# Mutating a minibinder against a HicA family toxin

The target is a type II toxin-antitoxin system HicA family toxin from Bacteroidota, possibly one domain of it.

Target sequence: MRTISVFEDMEPTYAELSDALIKLGFEDKNTAESFRFYNKKHDLMILLPSKKLHQRLDAGRFGAISSQIEHFGIIRHIDDLGKMIKLRRLATETTLS

Starting binder: SKLRYVRQQRDFMSALIRRYGDDAANLDLVEVYLAHVFEDLDEYVRENPELRRLVARMREYFAGRLRRARRRLRRRRRRR

Computed backbone of the complex, before any changes:
Amino acid sequence: MRTISVFEDMEPTYAELSDALIKLGFEDKNTAESFRFYNKKHDLMILLPSKKLHQRLDAGRFGAISSQIEHFGIIRHIDDLGKMIKLRRLATETTLS
Amino acid sequence: SKLRYVRQQRDFMSALIRRYGDDAANLDLVEVYLAHVFEDLDEYVRENPELRRLVARMREYFAGRLRRARRRLRRRRRRR
């Protein structure tokens, strides 16, 4: 039974995570002192510890976020967030000139 | 409000243990996830002493729940 993130090696950048959260309906609520995303429909806030967009978050934190978003019904399967990010990476690669 | 967010996170953490608590490997991951949730909570309530005390009590409560869940799993293995 797969019950927690299958993307244990998945370490997205904060930019990649931000893009995926926005596509899921989260609003960017960043302040000078915190990196926040808020989903009004589900009344869910995601707090992040870093504002360095190029920096990667560790797989454990990504799994916790994926699990939280799945728990609130924003995604249907815990793997969905990671799949979104992988698809975005592929699309970015195919648009190189 | 900040209290609503803290309660929401408490309920989420409780649900994680209920959903995944019957397997030792899942409990290891749940413990990692809870650590991240508490890190975020500590920062979120940093300037509110009452909420900081609430988060501290929650931390003790969930540490206890994890210990009890692991003890139940150890007993199951010995009985087999």
């Amino acid at each position: 039974m797969r019950t927690i993130s299958v993307f244990e090696d998945m370490e997205p950048t904060y930019a990649e995570l931000s893009d995926a959260l926005i596509k899921l309906g989260f609003e960017d609520k960043n302040t000078a002192e915190s990196f926040r995303f808020y989903n009004k429909k589900h009344d869910l806030m995601i707090l992040l510890p870093s504002k360095k967009l190029h920096q990667r978050l560790d797989a454990g934190r990504f799994g916790a976020i994926s699990s939280q978003i799945e728990h609130f019904g924003i995604i249907r399967h815990i793997d969905d967030l990671g799949k979104m990010i992988k698809l975005r990476r592929l699309a970015t690669e195919t648009t190189l000139s | 409000s900040k209290l609503r967010y803290v309660r929401q996170q408490r309920d989420f953490m409780s649900a994680l243990i209920r959903r995944y608590g019957d397997d030792a490997a899942n409990l290891d991951l749940v413990e990692v996830y809870l650590a991240h949730v508490f890190e975020d909570l500590d920062e979120y309530v940093r300037e509110n002493p009452e909420l900081r005390r609430l988060v501290a009590r929650m931390r003790e409560y969930f540490a206890g729940r994890l210990r009890r869940a692991r003890r139940r799993l150890r007993r199951r293995r010995r009985r087999r």

All structures and mutation effects here are inferred from computer predictions, not measured.

## Variant 1

Q: The binder's Q9 hydrogen-bonds to target Q68, R19 forms a salt bridge with target E70, Y33 rests on target I4, G63, A64 and S67, and E43 has no steady partner. What follows from Q to A at position 9, R to I at 19, Y to W at 33 and E to N at 43?

A: The predicted effect is strongly negative. No reliable complex emerges, and no single mutation can be blamed.

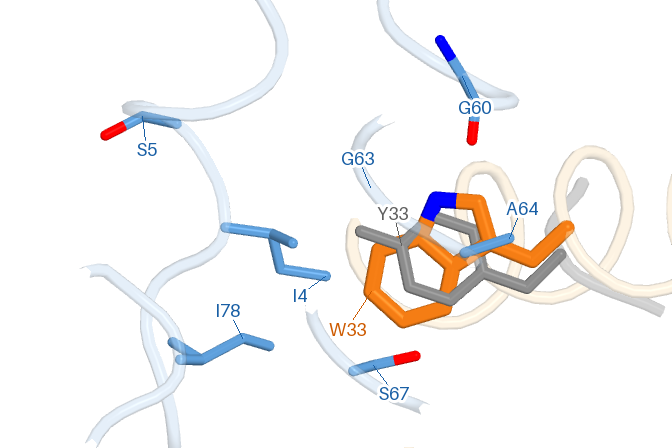
Y to W at position 33 near target I4, G63, A64 and S67, with the old side chain gray, the new one orange and target residues blue. Dashes in these pictures mark polar contacts in a single prediction; only those that persist from model to model count as bonds in the text.

## Variant 2

Q: Binder F12 lies against target S67, Q68 and H71, R19 pairs with target E70, and V30 grazes target I4. How about F to E at position 12, R to K at 19 and V to S at 30?

A: A large predicted loss, with uncertain placement. Burying a charge at 12 may be costly.

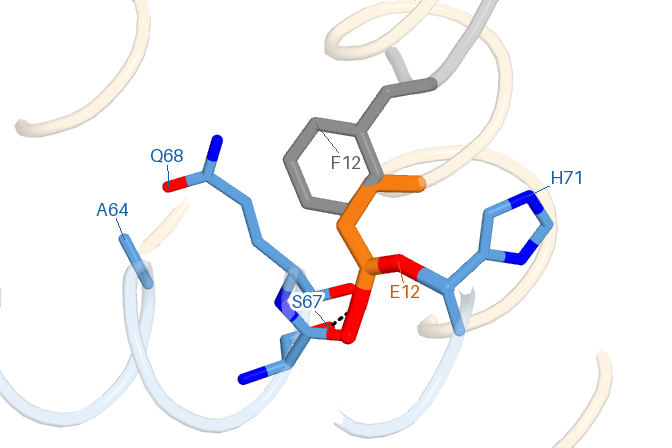
F to E at position 12, beside target S67, Q68 and H71.

## Variant 3

Q: Suppose F to E at position 12 comes with Q to V at 9, replacing target Q68's partner, and L to S at 16, which brushes target S67?

A: This is expected to be a much weaker binder, again lacking a dependable pose. Suspicion falls on glutamate at 12, though it is never tested alone.

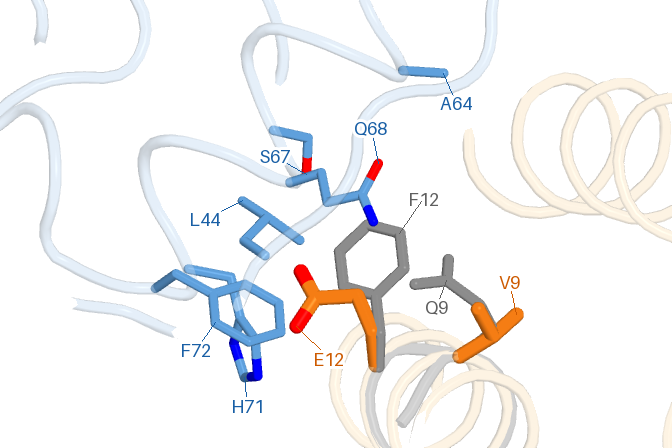
F to E at position 12 and Q to V at 9, overlaid on the earlier pose near target Q68 and H71.

## Variant 4

Q: Binder H36 sits on target G60 and R61 and hydrogen-bonds to the latter's backbone. What does H to Y at position 36 do?

A: The variant is predicted to bind more tightly and becomes the best design so far. Y36 still covers target G60 and R61, trading the backbone bond for packing and a hydrogen bond with target D58. Its longer reach probably explains the gain.

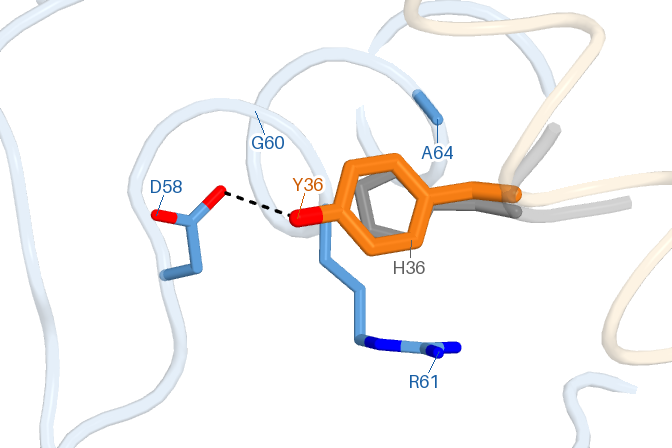
H to Y at position 36, with target D58, G60 and R61.

## Variant 5

Q: With Y36 carried forward, what about D to N at position 23, without a steady contact, V to T at 32, skimming target G60, and Y to M at 33, on target I4, G63, A64 and S67?

A: The result is inferior by the score. Binder M33 loses target S67, while N23 reaches target M1 and Y20 reaches target I78. Added contacts need not mean improvement.

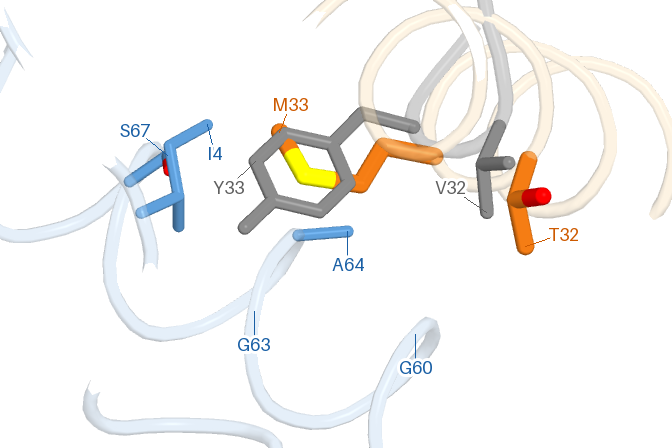
Y to M at position 33 and V to T at 32, near target G60, G63 and A64.

## Variant 6

Q: Binder Q8 touches target F72 and bonds to the target's D43 backbone, R19 pairs with target E70, and L29 meets target I4 and E8. How do Q to Y at position 8, R to H at 19 and L to Y at 29 fare?

A: Predicted binding is far weaker, with no trustworthy pose. Crowding by the new rings is one possibility.

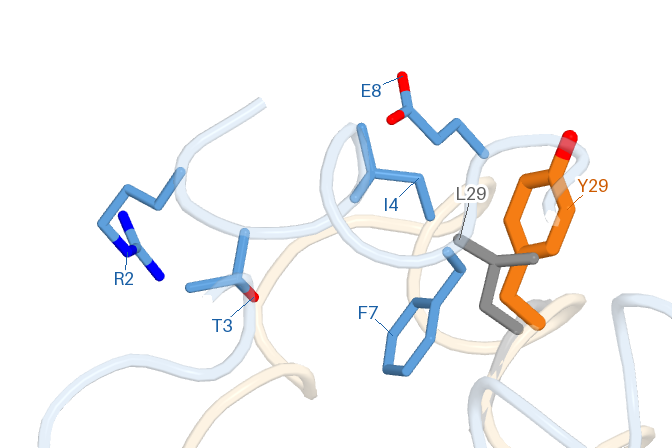
L to Y at position 29, near target I4, F7 and E8.

## Variant 7

Q: Binder R4 pairs with target D43, Y20 touches target I4, and Y44 covers target M45 and L47. What comes of R to Y at position 4, Y to W at 20 and Y to D at 44?

A: The predicted loss is large, and the placement unreliable. Giving up a salt bridge and hydrophobic packing together may contribute.

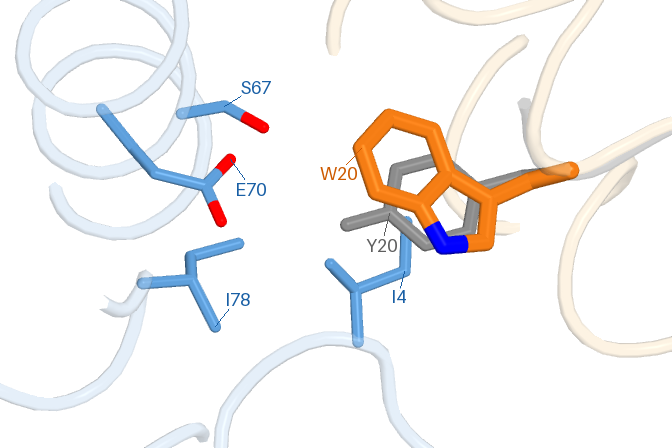
Y to W at position 20, overlaid on the earlier pose near target I4 and I78.

## Variant 8

Q: Binder Q9 hydrogen-bonds to target Q68. What is the effect of Q to H at position 9 alone?

A: It is far inferior by the score. H9 keeps that hydrogen bond, so the contacts do not explain the drop.

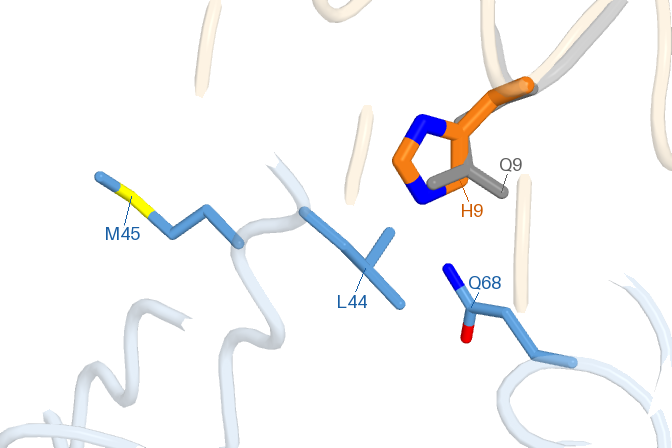
Q to H at position 9, beside target Q68.

## Variant 9

Q: Consider F to Y at position 12, on target S67, Q68 and H71; Y to L at 33, on the target patch around A64; and D to T at 40, paired with target R61. Stronger or weaker?

A: A weaker binder is expected. Y12 hydrogen-bonds to target S67, but L33 loses target I4 and G63, and T40 swaps its salt bridge for contact with target L47. The losses may outweigh the additions.

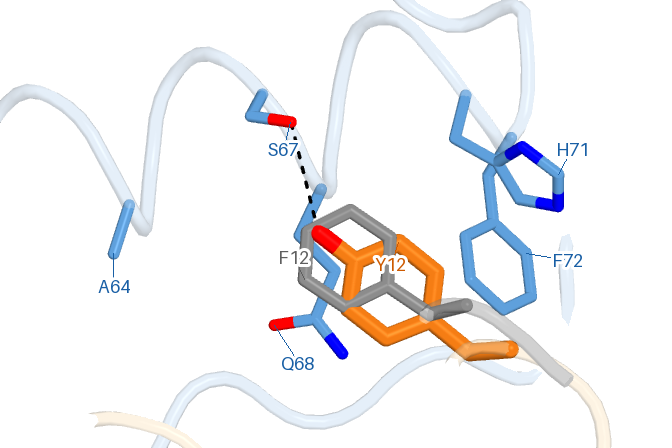
F to Y at position 12, among target S67, Q68, H71 and F72.

## Variant 10

Q: Binder F12 covers target S67, Q68 and H71, L16 brushes target S67, and D40 pairs with target R61. What happens with F to L at position 12, L to K at 16 and D to G at 40?

A: The predicted effect is sharply negative, and no pose is dependable. Lysine puts charge at the interface's edge, and glycine may loosen the second helix.

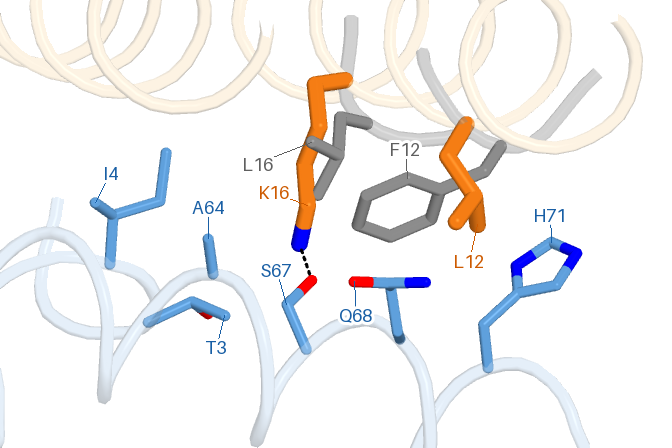
F to L at position 12 and L to K at 16, near target S67 and H71.

## Variant 11

Q: Binder R4, R19 and D40 pair with target D43, E70 and R61 respectively, and Y36 covers target D58, G60 and R61. What about R to E at position 4, R to L at 19, Y to R at 36 and D to E at 40?

A: The variant is predicted to bind much more weakly and cannot be placed reliably. Repulsion is plausible, between binder E4 and target D43 or binder R36 and target R61.

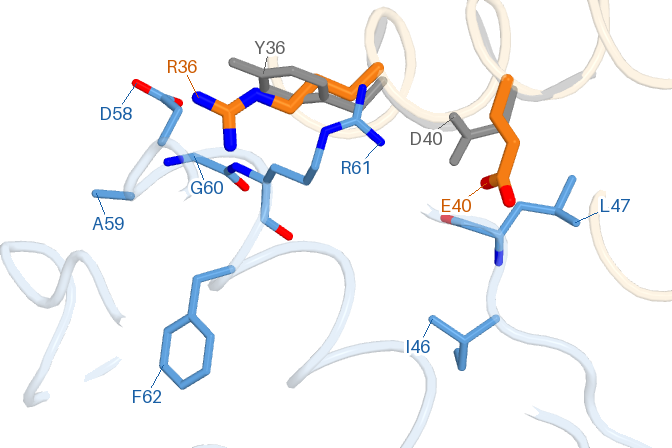
Y to R at position 36 and D to E at 40, overlaid on the earlier pose near target D58 and R61.

## Variant 12

Q: Binder Q8 contacts target D43 and F72, Q9 bonds to target Q68, and F12 covers target S67, Q68 and H71. How do Q to R at position 8, Q to H at 9 and F to L at 12 combine?

A: They give a predicted gain, and all are carried forward. R8 bonds to the target's H42 backbone, R8 and H9 both touch target F72, and L12 keeps phenylalanine's partners. Binder Y5 gains a bond to the target's M45 backbone, while R4 loses its salt bridge. Since H9 alone fared badly, its effect apparently depends on its neighbors.

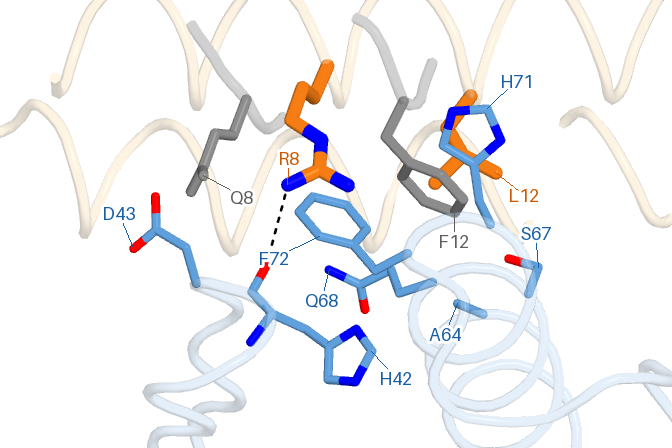
F to L at position 12 and Q to R at 8, with target H42, H71 and F72.

## Variant 13

Q: Binder Y5 now contacts target D43, L44 and M45, L29 touches target I4, and E43 pairs with target R36 and touches target L47. What follows from Y to R at position 5, L to F at 29 and E to D at 43?

A: A heavy predicted loss, without a credible pose. Arginine may pack poorly in the ring's place, and aspartate may fall short of target R36.

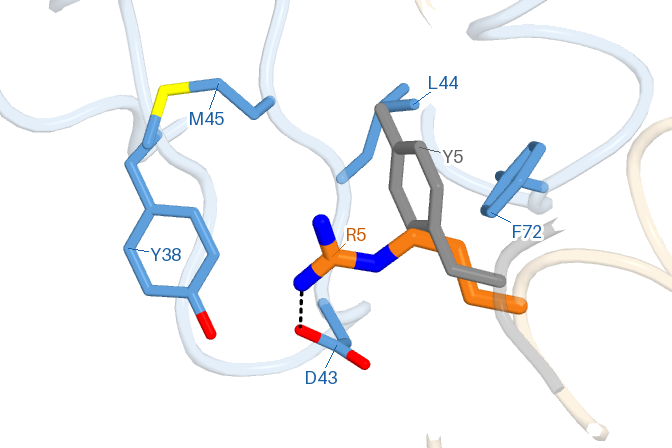
Y to R at position 5, near target D43, L44 and M45.

## Variant 14

Q: Binder Y20 touches target I4, Y33 lies on target F7, G60, G63 and A64, and Y44 and N48 have no steady partners. What about Y to F at position 20, Y to I at 33, Y to I at 44 and N to D at 48?

A: Superior by the score, this becomes the best design so far. F20 spreads across target R2, I4 and I78, and I33 keeps target G60, G63 and A64. Binder I44 and D48 make no steady contact. Better nonpolar packing at 20 and 33 is a likely reason, though no mutation is isolated.

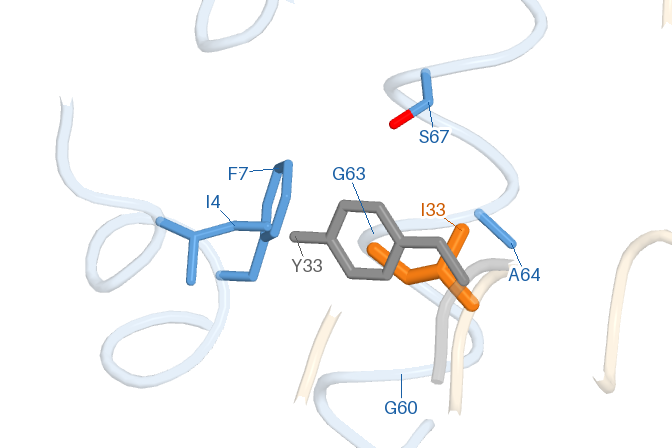
Y to I at position 33, over target G60, G63 and A64.

## Variant 15

Q: Binder Y5 contacts target L44, M45 and F72, R19 pairs with target E70, and F20 covers target R2, I4 and I78. How do Y to Q at position 5, R to E at 19 and F to H at 20 fare?

A: A far weaker binder is expected. Q5 only grazes the target, and E19 and H20 lose steady contact. Lost packing and the reversed charge probably both matter.

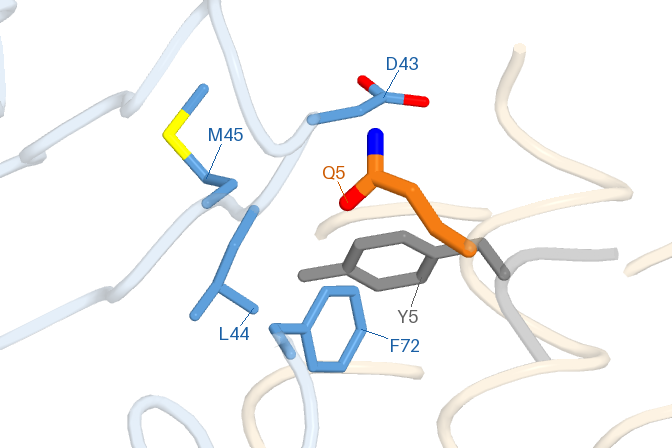
Y to Q at position 5, near target L44, M45 and F72.

## Variant 16

Q: Binder L12 sits against target S67, Q68 and H71. What does L to A at position 12 do?

A: The predicted effect is strongly negative. A12 reaches only target H71, and binder R8, H9 and L16 also lose interactions. Leucine's bulk seems to seat this stretch of helix.

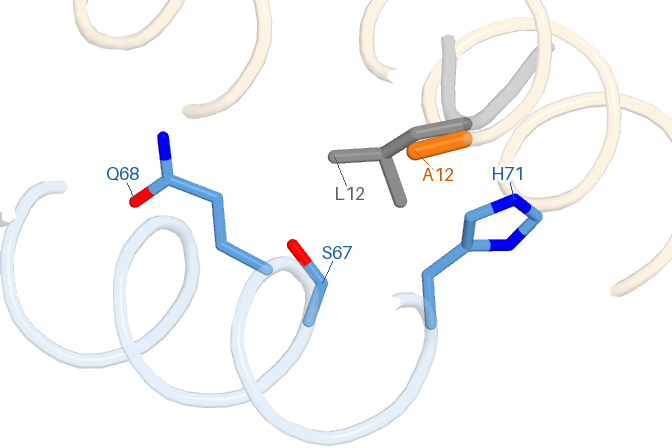
L to A at position 12, facing target S67, Q68 and H71.

## Variant 17

Q: Suppose Y to A at position 5, on target L44, M45 and F72, joins L to M at 12, on target S67, Q68 and H71, and D to H at 40, on target L47?

A: Predicted binding is much weaker, and the pose shifts. A5 scarcely reaches the target, M12 trades target S67 for F72, and H40 bonds to target D43. Losing the tyrosine may let the binder slide.

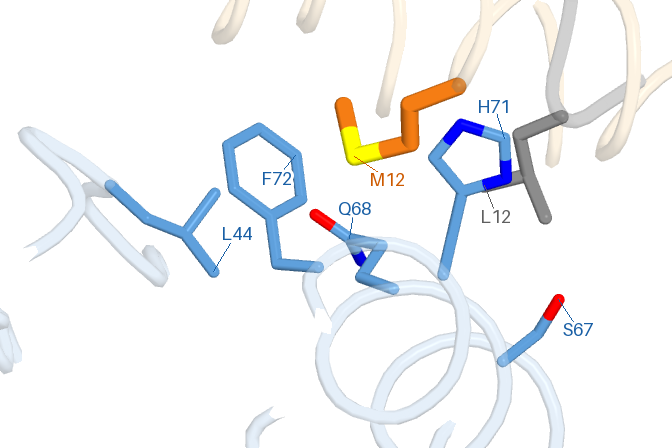
L to M at position 12, near target Q68, H71 and F72.

## Variant 18

Q: Binder Y5 contacts target L44, M45 and F72, R19 pairs with target E70, and L29 touches target I4 and A59. What comes of Y to Q at position 5, R to M at 19 and L to F at 29?

A: The predicted loss is large. F29 adds target F7 and G60, and Q5 bonds to target D43, but the salt bridges to target E70 and R61 vanish. Those losses, with the missing tyrosine, may dominate.

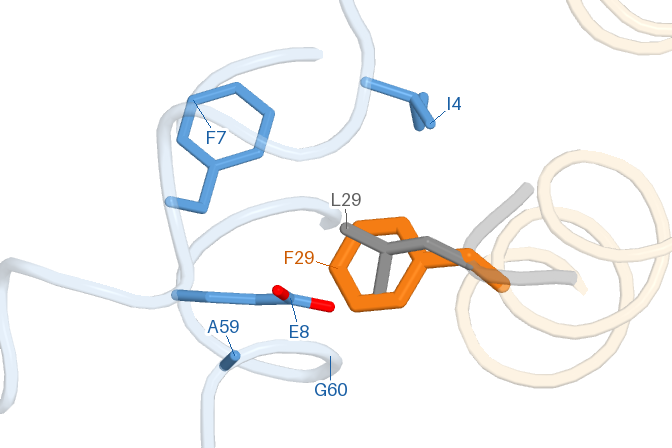
L to F at position 29, among target I4, F7, A59 and G60.

## What this target wants

Variant 14 is the overall best, combining the mutations of variants 4, 12 and 14. It is predicted to bind far more tightly than the start, with a confidently modelled interface.

Final binder: SKLRYVRRHRDLMSALIRRFGDDAANLDLVEVILAYVFEDLDEIVREDPELRRLVARMREYFAGRLRRARRRLRRRRRRR

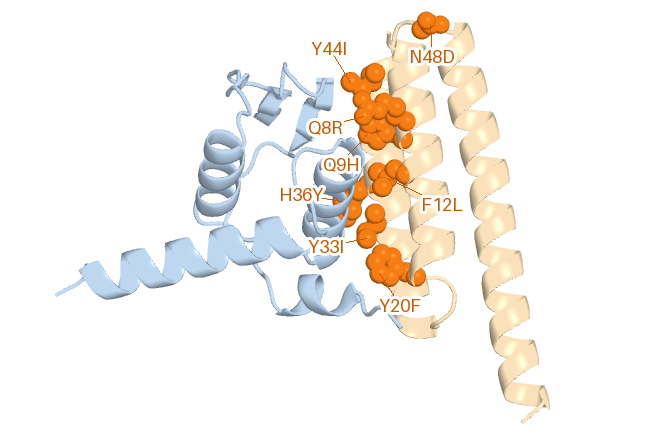
The final complex, with the target pale blue, the binder pale orange and mutated side chains as orange spheres.

The clearest lessons come from single mutations. The predictions favor tyrosine over histidine at binder position 36, reaching target D58, and leucine over alanine at 12, against target S67, Q68 and H71.

On evidence from combined mutations, they favor nonpolar F20 and L29 around target I4, and I33 over target G60, G63 and A64. They also favor keeping Y5 against target L44, M45 and F72, and R19 opposite target E70. Binder R8 and H9 suit target F72 when introduced together with L12. Acidic E39 and E43 complete the modelled interface, pairing with target R61 and R36.

The predictions argue against a tiny or acidic residue at 12, and against histidine at 9 on its own. Every variant replacing Y5, R19 or L29 also fares badly, though always alongside other mutations.